User: The target is an OmdA domain containing protein from Actinomycetes.

Target sequence: MLSGVEVLVADRAGWRGWLAQHHATEPAAWVILTKKGGTVTALSYEDAVLEALCFGWIDGQGRGRDAETTFIRFTPRGPKSKWSMSNVRRVALLEDEGLMTDAGRAVIEAAQADGRWDAAIAAD

Starting nanobody sequence: EVQLVESGGGLVQPGGSLRLSCAASGRTSSIFHMGWFRQAPGQEREFVALINMFVDYTDYSDSAKGRFTISRDNAKNTVYLQMNSLKPEDTGVYFCAAELDNSEAIDYWGQGTQVTVSS

Modelled complex:
Amino acid sequence: MLSGVEVLVADRAGWRGWLAQHHATEPAAWVILTKKGGTVTALSYEDAVLEALCFGWIDGQGRGRDAETTFIRFTPRGPKSKWSMSNVRRVALLEDEGLMTDAGRAVIEAAQADGRWDAAIAAD
Amino acid sequence: EVQLVESGGGLVQPGGSLRLSCAASGRTSSIFHMGWFRQAPGQEREFVALINMFVDYTDYSDSAKGRFTISRDNAKNTVYLQMNSLKPEDTGVYFCAAELDNSEAIDYWGQGTQVTVSS
């Protein structure tokens, strides 16, 4: 079983609060999200990805939990983690809205410095 | 080791429809996203559509949006691409793709199925 604490938050703000407190010290989080039609949390997958980007984290794995919920595992981005054009576009939106943090920017700058960022743009 | 097998390609007139299927086998529990890419002769392979295997999330290229719909049947380890309002520009080989955990990169490709849109 891969590492990571289980995280259930009420909404996007709750997930951002968890990341703000734990992004630098926790190695992973198994975030509980609701399957279609469920009501366990108001945190959407898209909002979870957006907030993870703000702190230099990435989604990468899913695991079933029960009939109404699933786990999505978030971790800090590794130094070789690739970038998609979807995530490049998300970063632009987050910067425009003032939501990006220094931790997220550091990861983006590393990807820009070693060519991974430009590779994402070219592949789209 | 994951194997992806596409089906459903063919010849269709402009304005017509096709439904592609991709059946996954092997170690399918490690698949995080599945999707479709296409390649016209002399062109690079381009993104068409993507679906997450665990949550209700899809993404489409600009050219596919509004005309194509990706869906999944997890009990069958199969994803589908419903292609409506087909145009000659949609002609190409359509590849099923699987992204495993911990990356935003395609780890496995199918062999491809030909879609030809012509009068």

Advisor: All structures and binding effects here are computed estimates that still need experimental testing.

User: What does F54Y+N102I+A105V do to the nanobody?

Advisor: This variant is expected to be a weaker binder. Originally, binder F54 rests on target G62 and R63, N102 makes a backbone hydrogen bond with target G60, and A105 grazes target K82. The variant cannot be placed reliably, so its contacts offer no explanation. The starting sequence remains the working design.

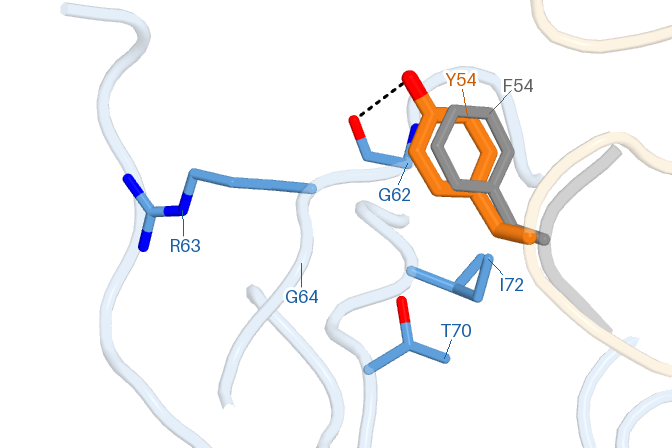
F54Y near target G62, R63 and T70, with the old side chain gray, the new one orange and target residues blue. Dashes in these pictures mark polar contacts in a single prediction; the text goes by what most predictions agree on, which may be fewer bonds.

User: What about F32W+N102D?

Advisor: The pair is predicted to be severely damaging. Binder F32 lies across target D59 through G62 and I72. Tryptophan may be too bulky there, or the new aspartate may repel target D59, but there is no dependable structure to check either idea.

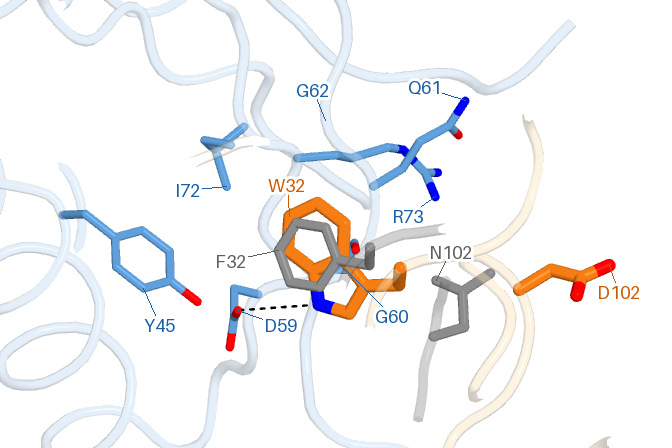
F32W+N102D beside target D59, G60, Q61 and I72.

User: And Y57P alone?

Advisor: It is predicted to be highly deleterious. Binder Y57 leans on target Y45 and hydrogen bonds to target R90. No clear binding mode remains, plausibly because proline removes the aromatic ring and hydroxyl while constraining the CDR2 backbone.

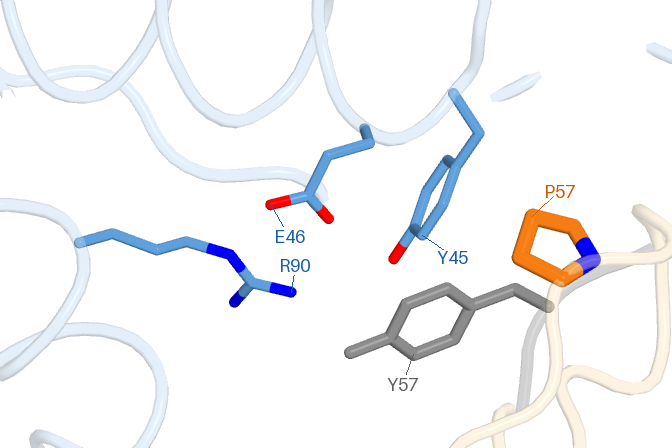
Y57P with target Y45, E46 and R90.

User: How does F54T+E104T fare?

Advisor: A much weaker binder is expected. The substitutions remove both the ring against target G62 and R63 and the glutamate that touches target I58 and forms a salt bridge with R77. The resulting complex is uncertain, and either loss could be responsible.

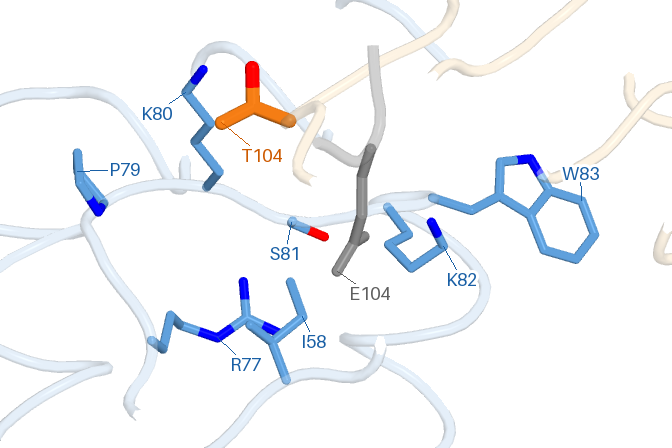
E104T near target I58, R77 and K82.

User: What happens with F32E+F54V+Y57W?

Advisor: This is predicted to be very damaging. Aromatic contacts change across CDR1 and CDR2, and no convincing fit emerges. Placing glutamate near target D59 may be unfavorable, though the substitutions cannot be judged separately.

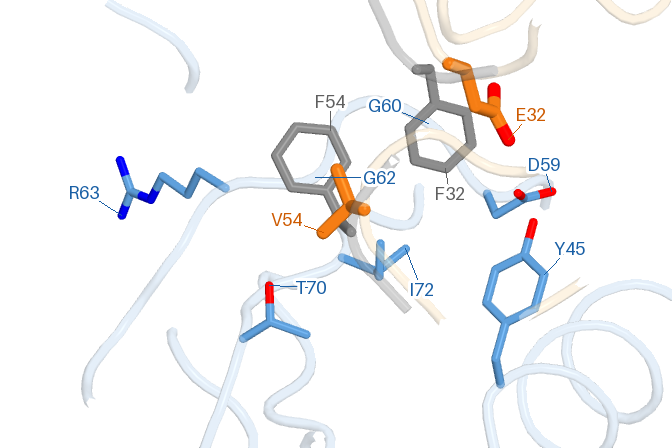
F32E+F54V beside target D59, G62, R63 and I72.

User: And D56Y+D101E?

Advisor: It is predicted to be neutral. Tyrosine at binder position 56 settles against target K36, which aspartate only brushes, while E101 preserves the hydrogen bond and packing with target Q61. However, binder F32 loses target G62, and binder D59 loses its hydrogen bond to target S86. Gains and losses may cancel, and the working design stays unchanged.

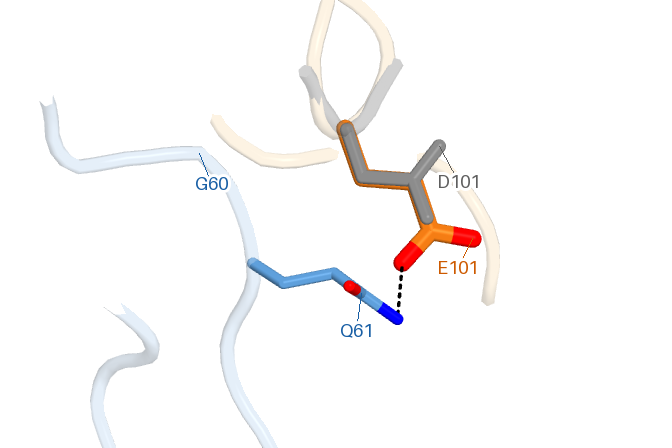
D101E with target G60 and Q61.

User: What comes of F32H+E104D+A105W?

Advisor: The combination is predicted to be strongly deleterious. It puts a smaller, polar ring against the target strand around G60, shortens the acid reaching target R77, and adds bulk near target K82. Without a reliable placement, the cause is unresolved.

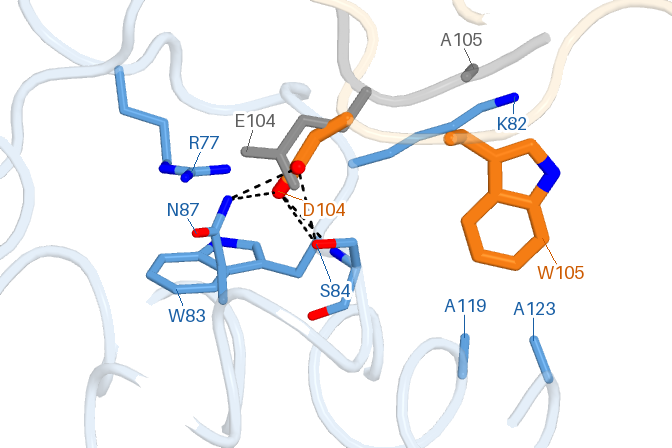
E104D+A105W near target R77, K82 and W83.

User: How about F54H+E104N?

Advisor: These are predicted to be tolerated, with no real gain, so neither is kept. Binder H54 holds target G62 but loses R63, and N104 holds target I58 but loses the R77 salt bridge. Binder V55 gains target L33, while binder D101 loses its hydrogen bond to target Q61. The salt bridge appears dispensable here.

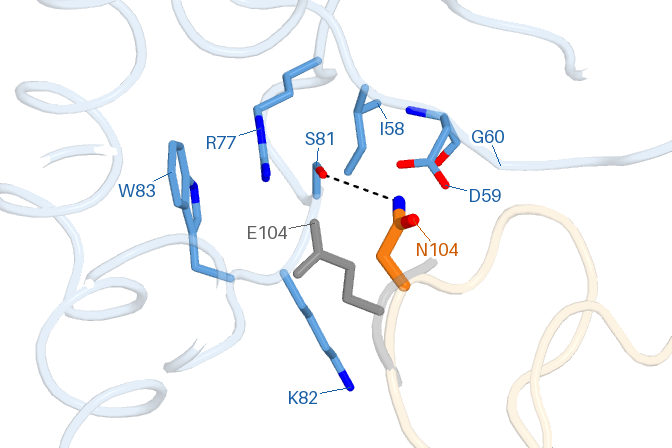
E104N beside target I58, R77 and S81.

User: What does F54N do by itself?

Advisor: It is expected to give a far weaker binder, with no well-defined complex. Since histidine is accommodated in the previous variant, a flat aromatic ring may be what suits target G62, where the absence of a side chain leaves backbone exposed.

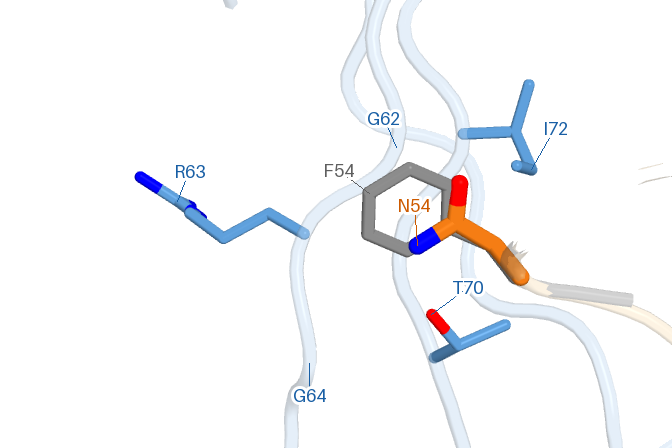
F54N near target G62, R63 and G64.

User: And F32Y?

Advisor: This substitution is predicted to be highly advantageous. Binder Y32 retains the phenylalanine's packing on target D59 through G62 and I72, and adds a hydrogen bond to target D59. The hydroxyl probably supplies a polar anchor without disturbing the ring's fit. F32Y enters the working design.

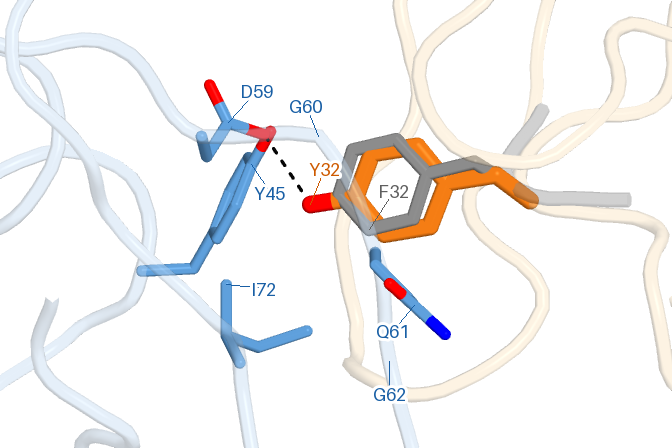
F32Y with target D59, G60, Q61, G62 and I72.

User: From there, what does Y32F+V55T+D101Q do?

Advisor: It is predicted to be very damaging. Binder position 32 loses its hydrogen bond to target D59 and its contact with G62, while T55 keeps target Y45 and I72 but loses L33. Binder Q101 adds a hydrogen bond to the target G62 backbone, and further contacts form with target Y45 and E46, apparently without compensating. Given the F32Y result, the reversion is a likely contributor.

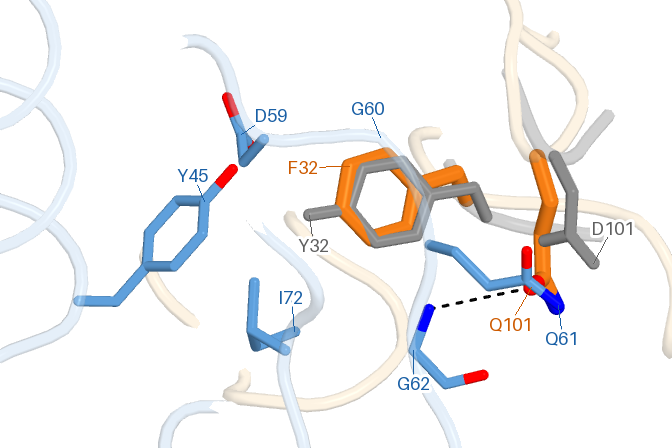
Y32F+D101Q beside target D59, Q61 and G62.

User: What about S103N?

Advisor: The variant is expected to be a much weaker binder. Binder S103 has no persistent target contact, and asparagine only skims target K82. Neighboring E104 trades its current hydrogen bonds with target S81 and K82 for contacts with W83 and S84, suggesting an unfavorable shift in CDR3.

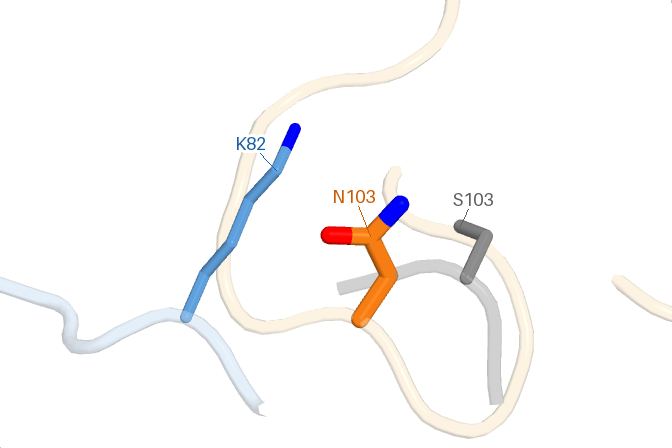
S103N near target K82.

User: How does E99R+E104S turn out?

Advisor: It is predicted to be beneficial, and both substitutions join the working design. Neither residue at binder position 99 steadily touches the target, and S104 gives up the glutamate's contacts with target I58 and S81, only brushing K82. Elsewhere, binder N102 gains hydrogen bonds to target D59, D101 shifts its packing from target Q61 to G60, and Y57 loses its bond to target R90. The benefit may be indirect, through a better-seated CDR3.

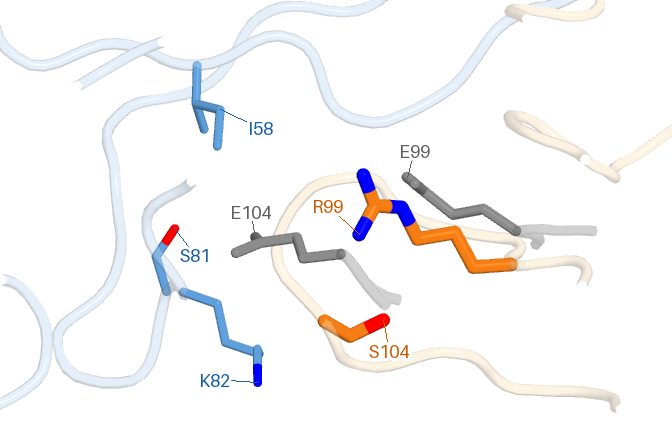
E99R+E104S with target I58, S81 and K82.

User: And Y32H+D101G+S103G?

Advisor: That set is predicted to be severely deleterious, and no trustworthy complex results. It replaces the tyrosine bonded to target D59, the aspartate bonded to target Q61, and a serine now contacting target S81 and K82. The glycines may also loosen CDR3.

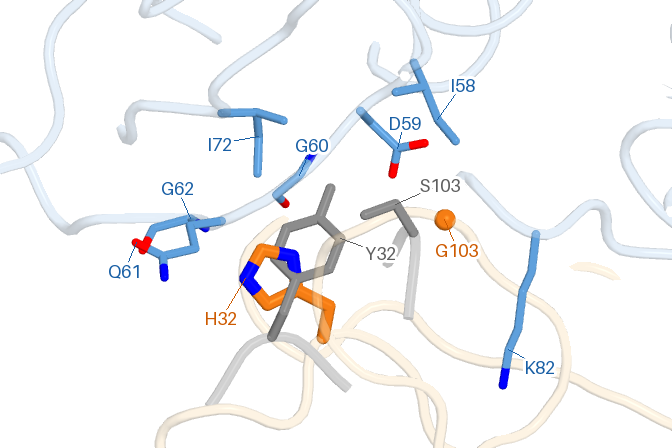
Y32H+S103G near target D59, Q61, I72 and K82.

User: What is the effect of N52V+S103N+A105E?

Advisor: Together they are predicted to be advantageous, and all are carried forward. Binder V52 packs against target Y45, which asparagine hardly reaches. Binder N103 leaves the serine's site at target S81 and K82 to lie against I58 and R77, hydrogen bonding to T75 and the backbone of P76 and G78. Where alanine only grazes target K82, binder E105 uses its backbone to bond with K80 and K82.

Binder F47, F54 and D56 gain contacts with target A123, T70 and K36, respectively, although D101 lets go of target G60 and Q61, and N102 loses a bond to target D59. S103N alone is predicted to be very damaging in the earlier background, so its fit probably depends on its neighbors.

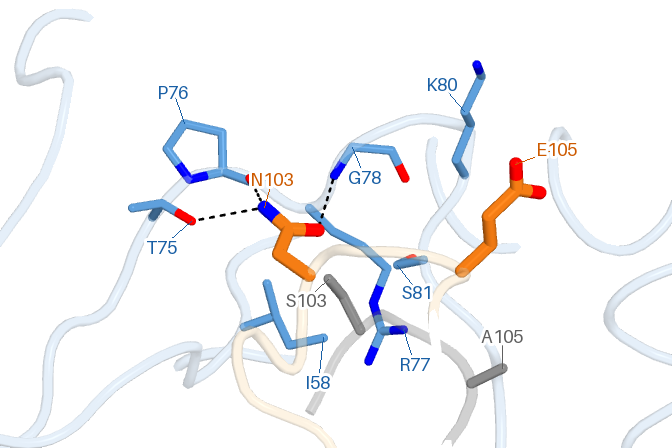
S103N+A105E beside target I58, T75, R77 and K80.

User: What about F54M+N102L?

Advisor: A far weaker binder is expected. Binder M54 still touches target G62 and R63 but loses the backbone hydrogen bond to T70. Binder L102 lies along target I58 to G60 without the asparagine's hydrogen bonds to D59 and G60. Binder D56 also loses target K36, and E105 its bond to target K82. Nonpolar packing seems a poor replacement for this polar network.

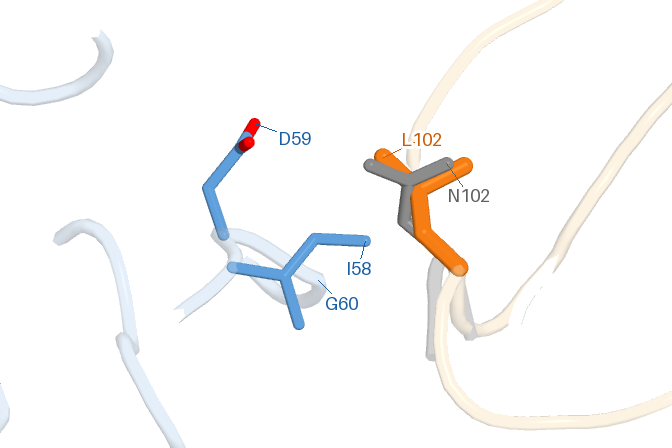
N102L with target I58, D59 and G60.

User: And Y32R+D107I?

Advisor: This pair is predicted to be highly damaging. It removes the tyrosine anchored at target D59 and binder D107's salt bridge with target K82. The variant has no reliable placement, and the two effects cannot be separated.

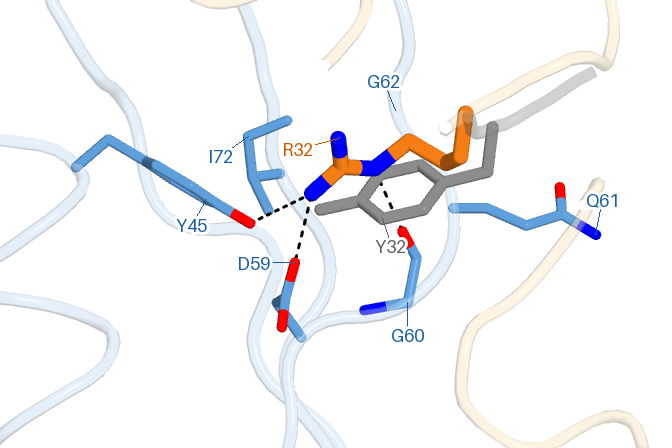
Y32R near target Y45, D59, G60 and I72.

User: Which design is best overall, and what does this target want?

Advisor: The best carries F32Y+N52V+E99R+S103N+E104S+A105E and is expected to be a much stronger binder than the starting nanobody.

Final sequence: EVQLVESGGGLVQPGGSLRLSCAASGRTSSIYHMGWFRQAPGQEREFVALIVMFVDYTDYSDSAKGRFTISRDNAKNTVYLQMNSLKPEDTGVYFCAARLDNNSEIDYWGQGTQVTVSS

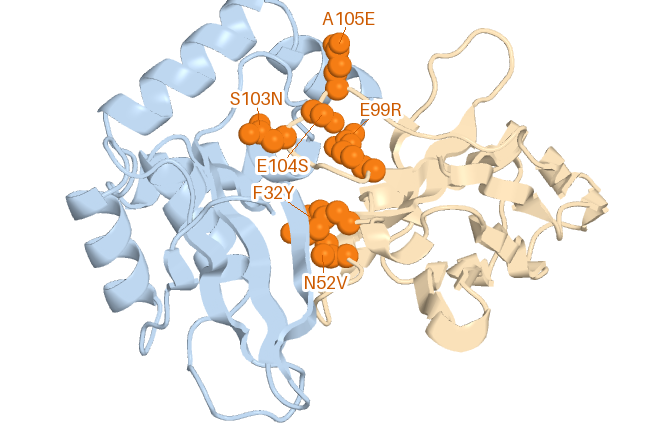
The whole final complex, with the target pale blue, the binder pale orange and side chains that differ from the start as orange spheres.

The predictions favor aromatic rings along the target strand from D59 to R63. Tyrosine at binder position 32 has the clearest support, combining packing with a hydrogen bond to target D59. Phenylalanine suits binder position 54, with histidine tolerated in one combination. Binder V52, V55 and Y57 offer nonpolar surfaces to target Y45, and in the final model Y57 also hydrogen bonds to target E46 and R90.

In CDR3, they favor polar contacts: N102 against the target D59 and G60 backbone, N103 against target T75 to G78, the E105 backbone against target K80 and K82, and acidic D107 paired with target K82. N103 is favored only in the design that also has V52, R99, S104 and E105.

They argue against Y57P, F54N and introducing S103N without that context. Variants with other residues in place of F32 or Y32, apart from F32Y itself, or with N102 replaced, also fare poorly, although each carries additional substitutions that may share the blame.